Nanobody variants against a Clostridium RelE/ParE family toxin

The starting design is a 118-residue nanobody (VHH) that sits against a mostly helical surface of a type II toxin-antitoxin system toxin of the RelE/ParE family, from Clostridium. All structures and binding outcomes here are computational predictions, and none comes from an experiment. Residues are numbered sequentially along each chain, not by an antibody scheme.

Target sequence: MQNTITYSPHYNKKINKIFDDLECISTARMARFLKSYINAIETITIYANSSSNPNEKRLQMLNYKFKFFDEYVLIYRISNSNIIKMRDIYSQNENYQEYI

Starting design: QVQLQESGGGLVQPGGSLRLSCIASGRTSGIFAMGWFRQVPGKERTFVSGIFGRSDSTYYVNSVKGRFTISRDRAKNTVYLQMNSLKPEDTAVYYCAAFDLAENKMYWGQGTQVTVSS

The predicted pose of the binder on its target:
Amino acid sequence: MQNTITYSPHYNKKINKIFDDLECISTARMARFLKSYINAIETITIYANSSSNPNEKRLQMLNYKFKFFDEYVLIYRISNSNIIKMRDIYSQNENYQEYI
Amino acid sequence: QVQLQESGGGLVQPGGSLRLSCIASGRTSGIFAMGWFRQVPGKERTFVSGIFGRSDSTYYVNSVKGRFTISRDRAKNTVYLQMNSLKPEDTAVYYCAAFDLAENKMYWGQGTQVTVSS
Repeated sequence: MQNTITYSPHYNKKINKIFDDLECISTARMARFLKSYINAIETITIYANSSSNPNEKRLQMLNYKFKFFDEYVLIYRISNSNIIKMRDIYSQNENYQEYI
Repeated sequence: QVQLQESGGGLVQPGGSLRLSCIASGRTSGIFAMGWFRQVPGKERTFVSGIFGRSDSTYYVNSVKGRFTISRDRAKNTVYLQMNSLKPEDTAVYYCAAFDLAENKMYWGQGTQVTVSS
């Protein structure tokens, strides 16, 4: 019961930027982020439907999910073939639902 | 794809030392970080130490800080964990891990048993 995750080019650019920024801040912060990030990805792979739903009904009907981890939120969509499409990542302090 | 192969585990008395090695092979150009996790039966796998980024910044959990040293030989795609002053609570299966940032994927080795017992 394992889903396959695909990553958008937009997501890849953002995650790379986050890692670059964290490496400049501190190794401890980087290690904490990576540990939490890997756990979040593994949880999504196994329990894709357990994450939070967006407020907007249209996104709910498109099967969008929000996974919170560390100080961030992962935004992904579950497709009909058990493929997870990772769309974006935001700081939890952003109005991320308005950007989708 | 990346394949990881650990070596160097074994049985050692308290206070002893072991050196673990992990060789990465395959498409290794995207590897951002390498490190070690450990798992005791019945418990979840826990982070031990990692080496990150282009600067080879290192990080250790408090329980091994000062006793374990992680290092990397980039030419050989190998990460090492020098474990000194070993204690019975260090007994676990140690897993090498590599995070490929370009693929956004974590790779795991098969594990190597470390047993610290008198």

All three binder loops meet the target. In CDR1, Phe32 lies against target Phe19 and Met30. CDR2 covers target Thr27, Ala28, Met30, Ala31 and Leu34 and forms hydrogen bonds with Glu23 and Thr27. CDR3 spans target Tyr7, Asn16, Phe19, Leu34, Tyr37 and Ile38. Every replacement below is made in the binder, on the best design so far, called the current lead.

Design 1. Y59W enlarges Tyr59 in CDR2, which rests on target Ala28 and Ala31, and E103V replaces Glu103 in CDR3, which only grazes target Tyr7. Incorporating the pair is predicted to reduce affinity. The variant has no reliable pose, so its contacts are unknown. Tryptophan may be too bulky for this spot, but the two replacements cannot be separated.

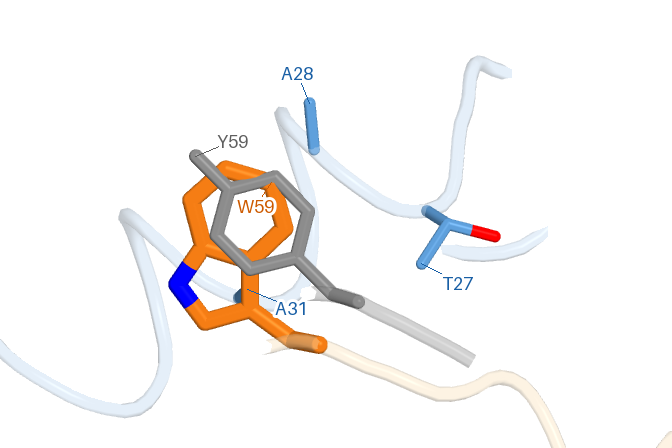
Y59W near target Thr27, Ala28 and Ala31, with the old side chain gray, the new one orange and target residues blue. Dashes in these pictures mark polar contacts in a single prediction; the text counts only contacts that most of the models share.

Design 2. F52E and S57T both fall in CDR2. Phe52 covers target Thr27, Met30, Ala31 and Leu34, while Ser57 lies against target Thr27 and hydrogen-bonds to it. The variant shows greatly reduced predicted binding and cannot be placed with confidence. Glutamate is a poor chemical match for a largely nonpolar patch, although the threonine could also be responsible.

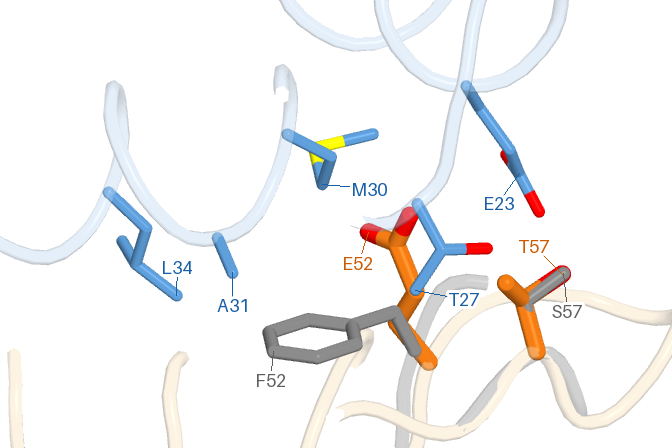
F52E and S57T laid onto the earlier design's pose, with target Glu23, Thr27, Met30, Ala31 and Leu34.

Design 3. S57R and Y59K put long, positive side chains in place of Ser57, the partner of target Thr27, and Tyr59, which covers target Ala28 and Ala31. Relative to the current lead, they seem to strongly disfavor the modelled complex. No dependable pose emerges. These small, neutral target residues offer no countercharge, which may make either replacement costly.

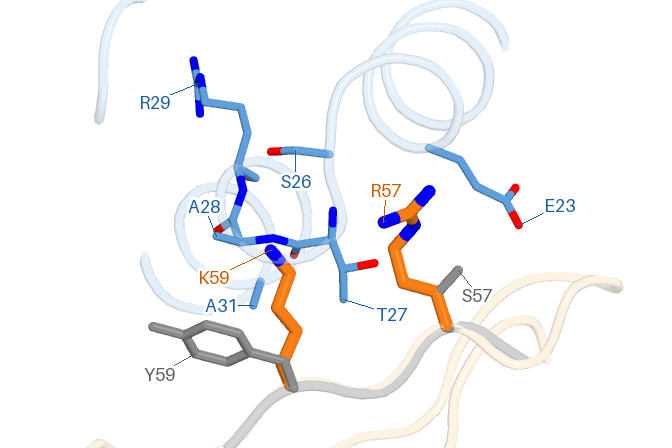
S57R and Y59K laid onto the earlier design's pose, near target Thr27, Ala28, Arg29 and Ala31.

Design 4. A33S adds a hydroxyl to Ala33 in CDR1, which just reaches target Leu34, and S57D puts an acid where Ser57 bonds to target Thr27. The predicted interface is much poorer than that of the current lead, and its geometry is uncertain. Aspartate may be repelled by nearby target Glu23, though A33S is not tested separately.

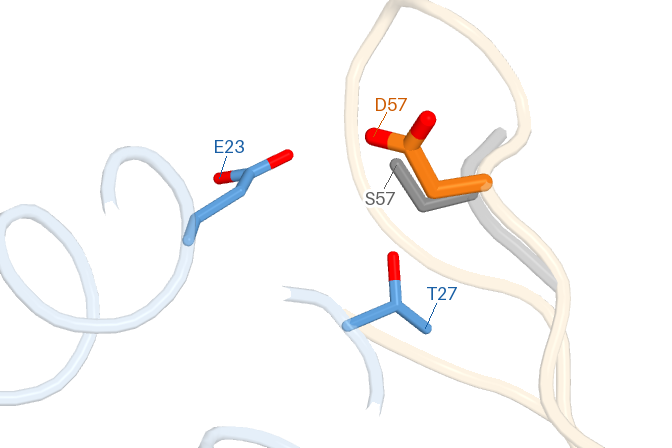
S57D laid onto the earlier design's pose, beside target Glu23 and Thr27.

Design 5. F99Y and L101H make two CDR3 residues more polar. Phe99 sits among target Phe19, Leu34, Tyr37 and Ile38, and Leu101 touches target Asn16 and Phe19. The computed comparison places this design below the current lead, with no trustworthy pose. A hydroxyl at position 99 might be buried without a partner, but the histidine could equally account for the loss.

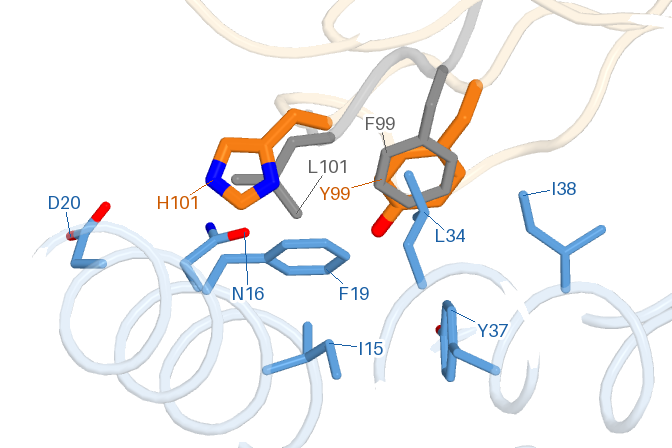
F99Y and L101H with target Asn16, Phe19, Asp20, Leu34, Tyr37 and Ile38.

Design 6. F52V shrinks the residue covering target Thr27, Met30, Ala31 and Leu34. N104F replaces Asn104 in CDR3, which touches target Tyr7 and Tyr37 and hydrogen-bonds to the latter. Modelling suggests poorer binding and leaves the pose unresolved. Valine offers less packing surface and the phenylalanine side chain cannot keep the hydrogen bond, so either may contribute.

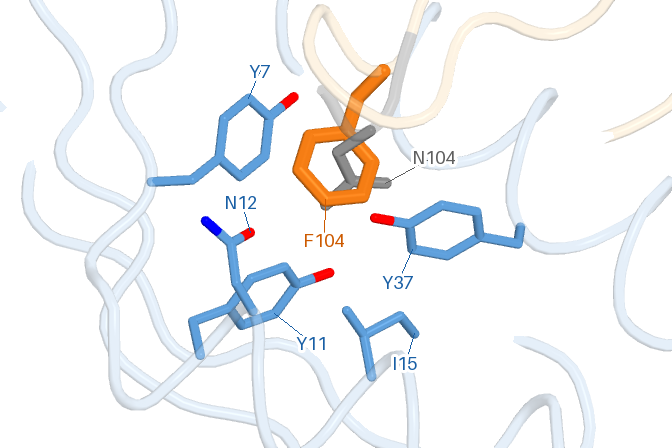
N104F among target Tyr7, Tyr11, Asn12, Ile15 and Tyr37.

Design 7. G53V adds a side chain to Gly53 in CDR2, at the fringe of target Glu23, and N104D turns the amide beside target Tyr7 and Tyr37 into an acid. Incorporating both is expected to reduce affinity sharply. The binder has no well-defined placement. Valine may strain a loop that relies on glycine's flexibility, or a negative charge may be unwelcome among the tyrosines.

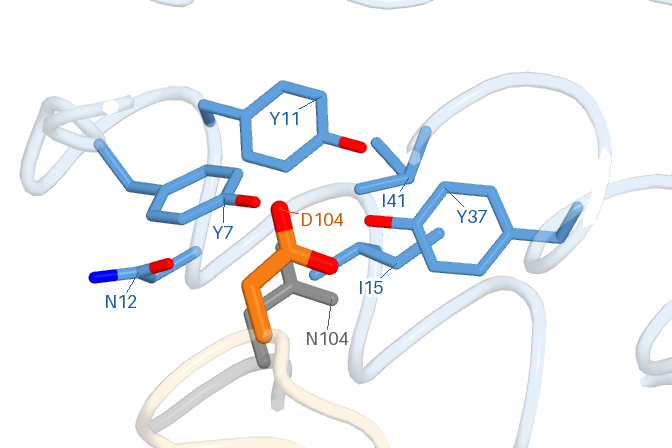
N104D laid onto the earlier design's pose, near target Tyr7, Tyr11, Asn12 and Tyr37.

Design 8. Y59I replaces the ring on target Ala28 and Ala31, and L101R replaces the leucine on target Asn16 and Phe19. The variant shows improved predicted binding and becomes the current lead. Ile59 keeps the contact with Ala31. Arg101 still lies against Phe19, hydrogen-bonds to the side chain and backbone of Asn16, and forms a salt bridge with target Asp20. Binder Phe32 also reaches target Leu34. Arginine plausibly suits this spot because its stem can cover an aromatic ring while its tip meets an acid, although Y59I may share in the gain.

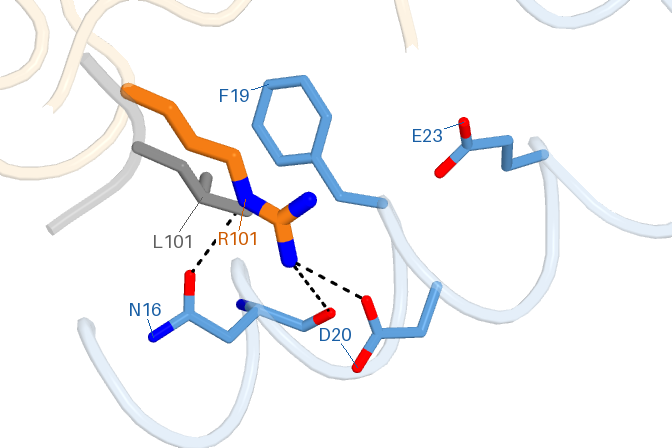
L101R with target Asn16, Phe19, Asp20 and Glu23.

Design 9. I59K puts a charge where Ile59 rests on target Ala31, and N104I replaces the asparagine that touches target Tyr7 and bonds to Tyr37. Relative to the current lead, the pair is predicted to strongly disfavor complex formation. No reliable contacts can be assigned. As in designs 3 and 6, lysine at 59 or a nonpolar side chain at 104 accompanies a loss, but neither is isolated.

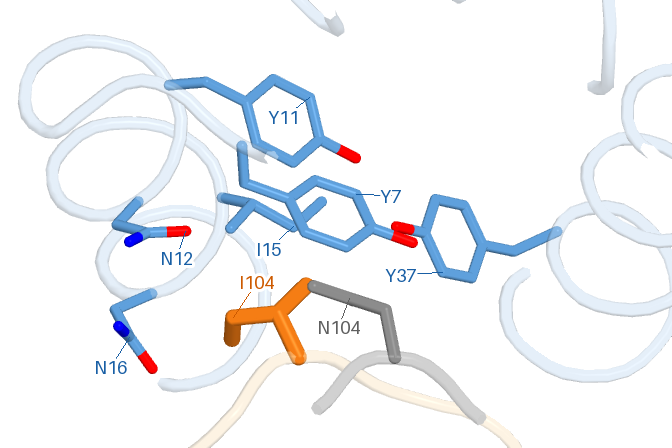
N104I near target Tyr7, Tyr11, Asn12, Ile15 and Tyr37.

Design 10. R101I alone replaces the arginine that engages target Asn16, Phe19 and Asp20. The predicted interface is far worse than that of the current lead, and the pose is no longer secure. Isoleucine can supply neither the salt bridge nor the side-chain hydrogen bonds, so nonpolar contact with Phe19 appears to be only part of what arginine contributes.

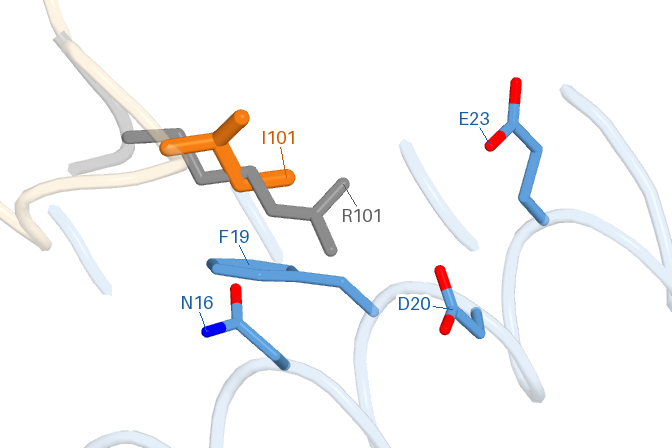
R101I facing target Asn16, Phe19, Asp20 and Glu23.

Design 11. F32Y and A33E alter neighbors in CDR1. Phe32 by now touches target Phe19, Glu23, Met30 and Leu34, while Ala33 only brushes Leu34. The computed comparison favors the variant, which becomes the current lead. Tyr32 makes no consistent target contact, and Glu33 lies against Leu34. Elsewhere, binder Ile59 reaches target Thr27, binder Phe52 loses target Met30, and binder Arg101 exchanges its hydrogen bonds to target Asn16 for a further salt bridge, with Glu23. The benefit may come from this rearrangement, since the contacts of the two new residues do not readily explain it.

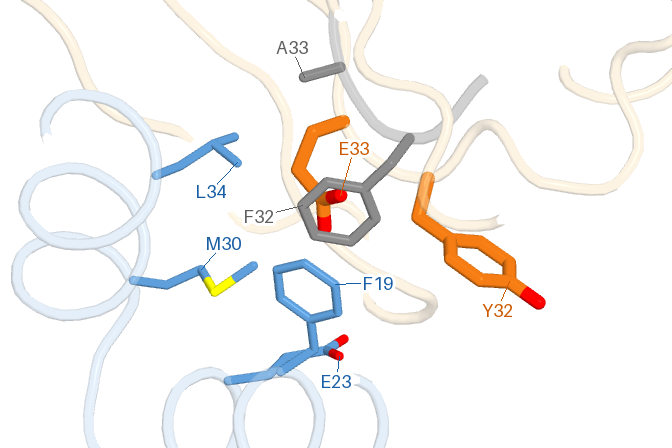
F32Y and A33E with target Phe19, Glu23, Met30 and Leu34.

Design 12. S57T, this time alone, adds a methyl group to the serine that touches and hydrogen-bonds to target Thr27. Modelling suggests much poorer binding and yields no convincing pose. Because threonine keeps the hydroxyl, the likely problem is a lack of room for its branch. Crowding would also fit the losses with arginine and aspartate here, and it means that F52E need not be the cause in design 2.

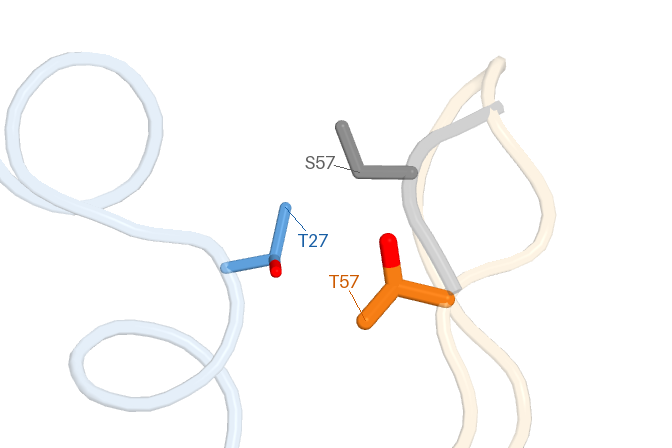
S57T next to target Thr27.

Design 13. S55R lengthens Ser55 in CDR2, which at this stage is only in marginal contact with target Glu23. Incorporating it is predicted to leave affinity about the same, and it is not carried forward. Arg55 forms hydrogen bonds with Glu23 that involve the backbone of each residue, while binder Arg101 loses its salt bridge to that glutamate. The gain and the loss may cancel.

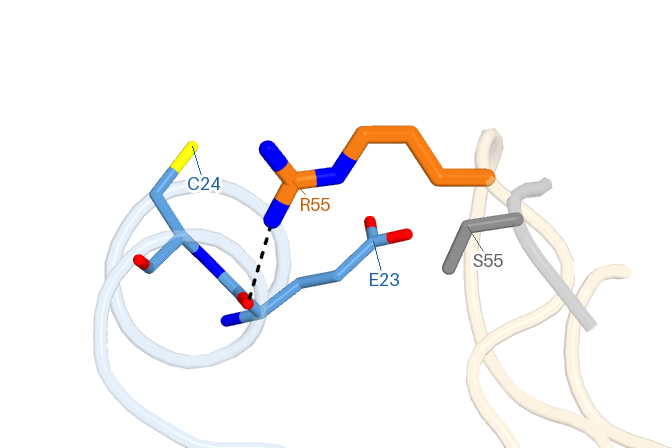
S55R near target Glu23 and Cys24.

Design 14. R54K and S57T change two CDR2 residues. Arg54 now forms a salt bridge with target Asp20 and a hydrogen bond from its backbone to target Glu23, and Ser57 bonds to target Thr27. The variant shows greatly reduced predicted binding, without a settled pose. S57T produces a large loss by itself, so the result says little about lysine at 54.

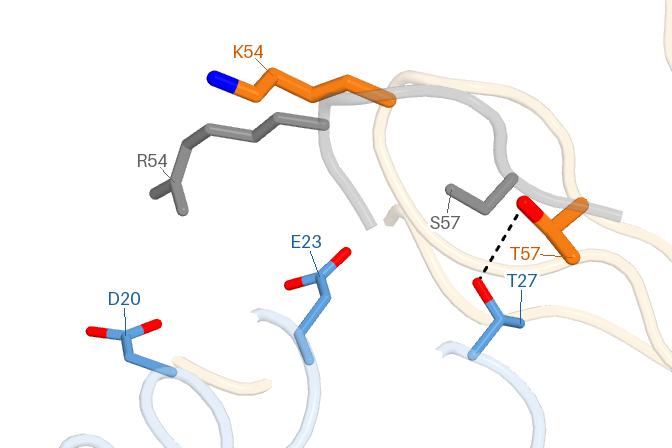
R54K and S57T with target Asp20, Glu23 and Thr27.

Design 15. S55Y places a ring at the edge of target Glu23, which Ser55 scarcely touches. R101N shortens the residue that covers target Phe19 and pairs with Asp20 and Glu23. Relative to the current lead, these replacements seem to strongly disfavor the modelled complex, and its arrangement is unclear. Losing the reach and charge of arginine is a likely cause, in line with design 10, though the tyrosine may add to it.

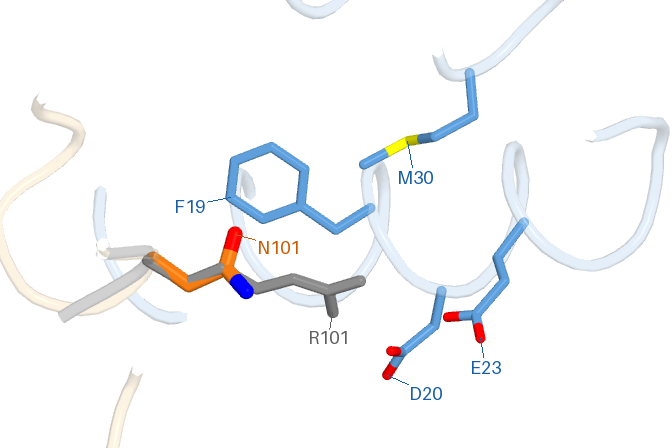
R101N laid onto the earlier design's pose, with target Phe19, Asp20, Glu23 and Met30.

Design 16. N104H alone replaces the asparagine that touches target Tyr7 and Tyr37 and hydrogen-bonds to Tyr37. The predicted interface is better than that of the current lead, and the replacement is kept. His104 retains the Tyr7 contact and the Tyr37 bond, and it adds packing against target Tyr11 and a hydrogen bond to target Asn12. Histidine probably fits because it combines a flat ring with hydrogen-bond donor and acceptor atoms, a combination that phenylalanine, isoleucine and aspartate lack.

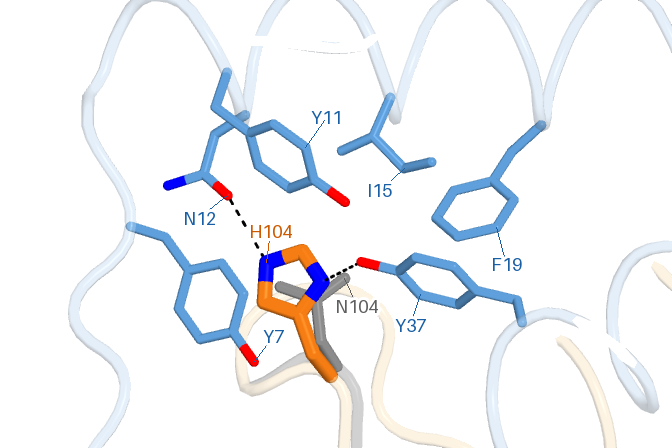
N104H among target Tyr7, Tyr11, Asn12 and Tyr37.

Design 16 is the best overall, carrying F32Y, A33E, Y59I, L101R and N104H. It is predicted to bind far better than the starting design, and its interface is modelled with confidence.

Final design: QVQLQESGGGLVQPGGSLRLSCIASGRTSGIYEMGWFRQVPGKERTFVSGIFGRSDSTIYVNSVKGRFTISRDRAKNTVYLQMNSLKPEDTAVYYCAAFDRAEHKMYWGQGTQVTVSS

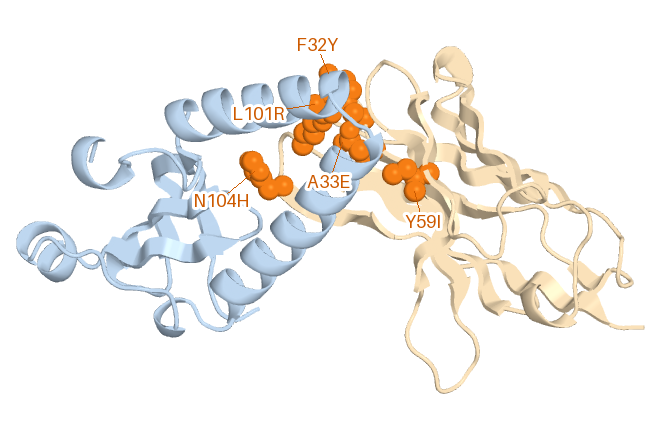
The whole final complex, with the target pale blue, the binder pale orange and side chains that differ from the start as orange spheres.

The predictions favor a binder with a nonpolar center and well-matched polar groups around it. Binder Phe99 covers target Phe19, Leu34, Tyr37 and Ile38, with Met106 also on Ile38, while Phe52 and Ile59 cover target Thr27, Ala28 and Ala31. The acidic target pair Asp20 and Glu23 is met by binder Arg54 and Arg101, and a further arginine at 55 brings no predicted gain. Binder Glu33 touches target Met30 and Leu34 but lies near the like charge of Glu23, so it is weak evidence that an acid is wanted there.

The clearest predicted preferences, each supported by a single replacement, are arginine at 101, a small serine at 57 against target Thr27, and histidine at 104 among target Tyr7, Tyr11, Asn12 and Tyr37. The predictions argue against enlarging 57 or removing the long, positive side chain at 101. More tentatively, because the evidence comes from paired replacements, they disfavor lysine or tryptophan at 59, nonpolar or acidic residues at 104, valine at 53, and departures from phenylalanine at 52 and 99.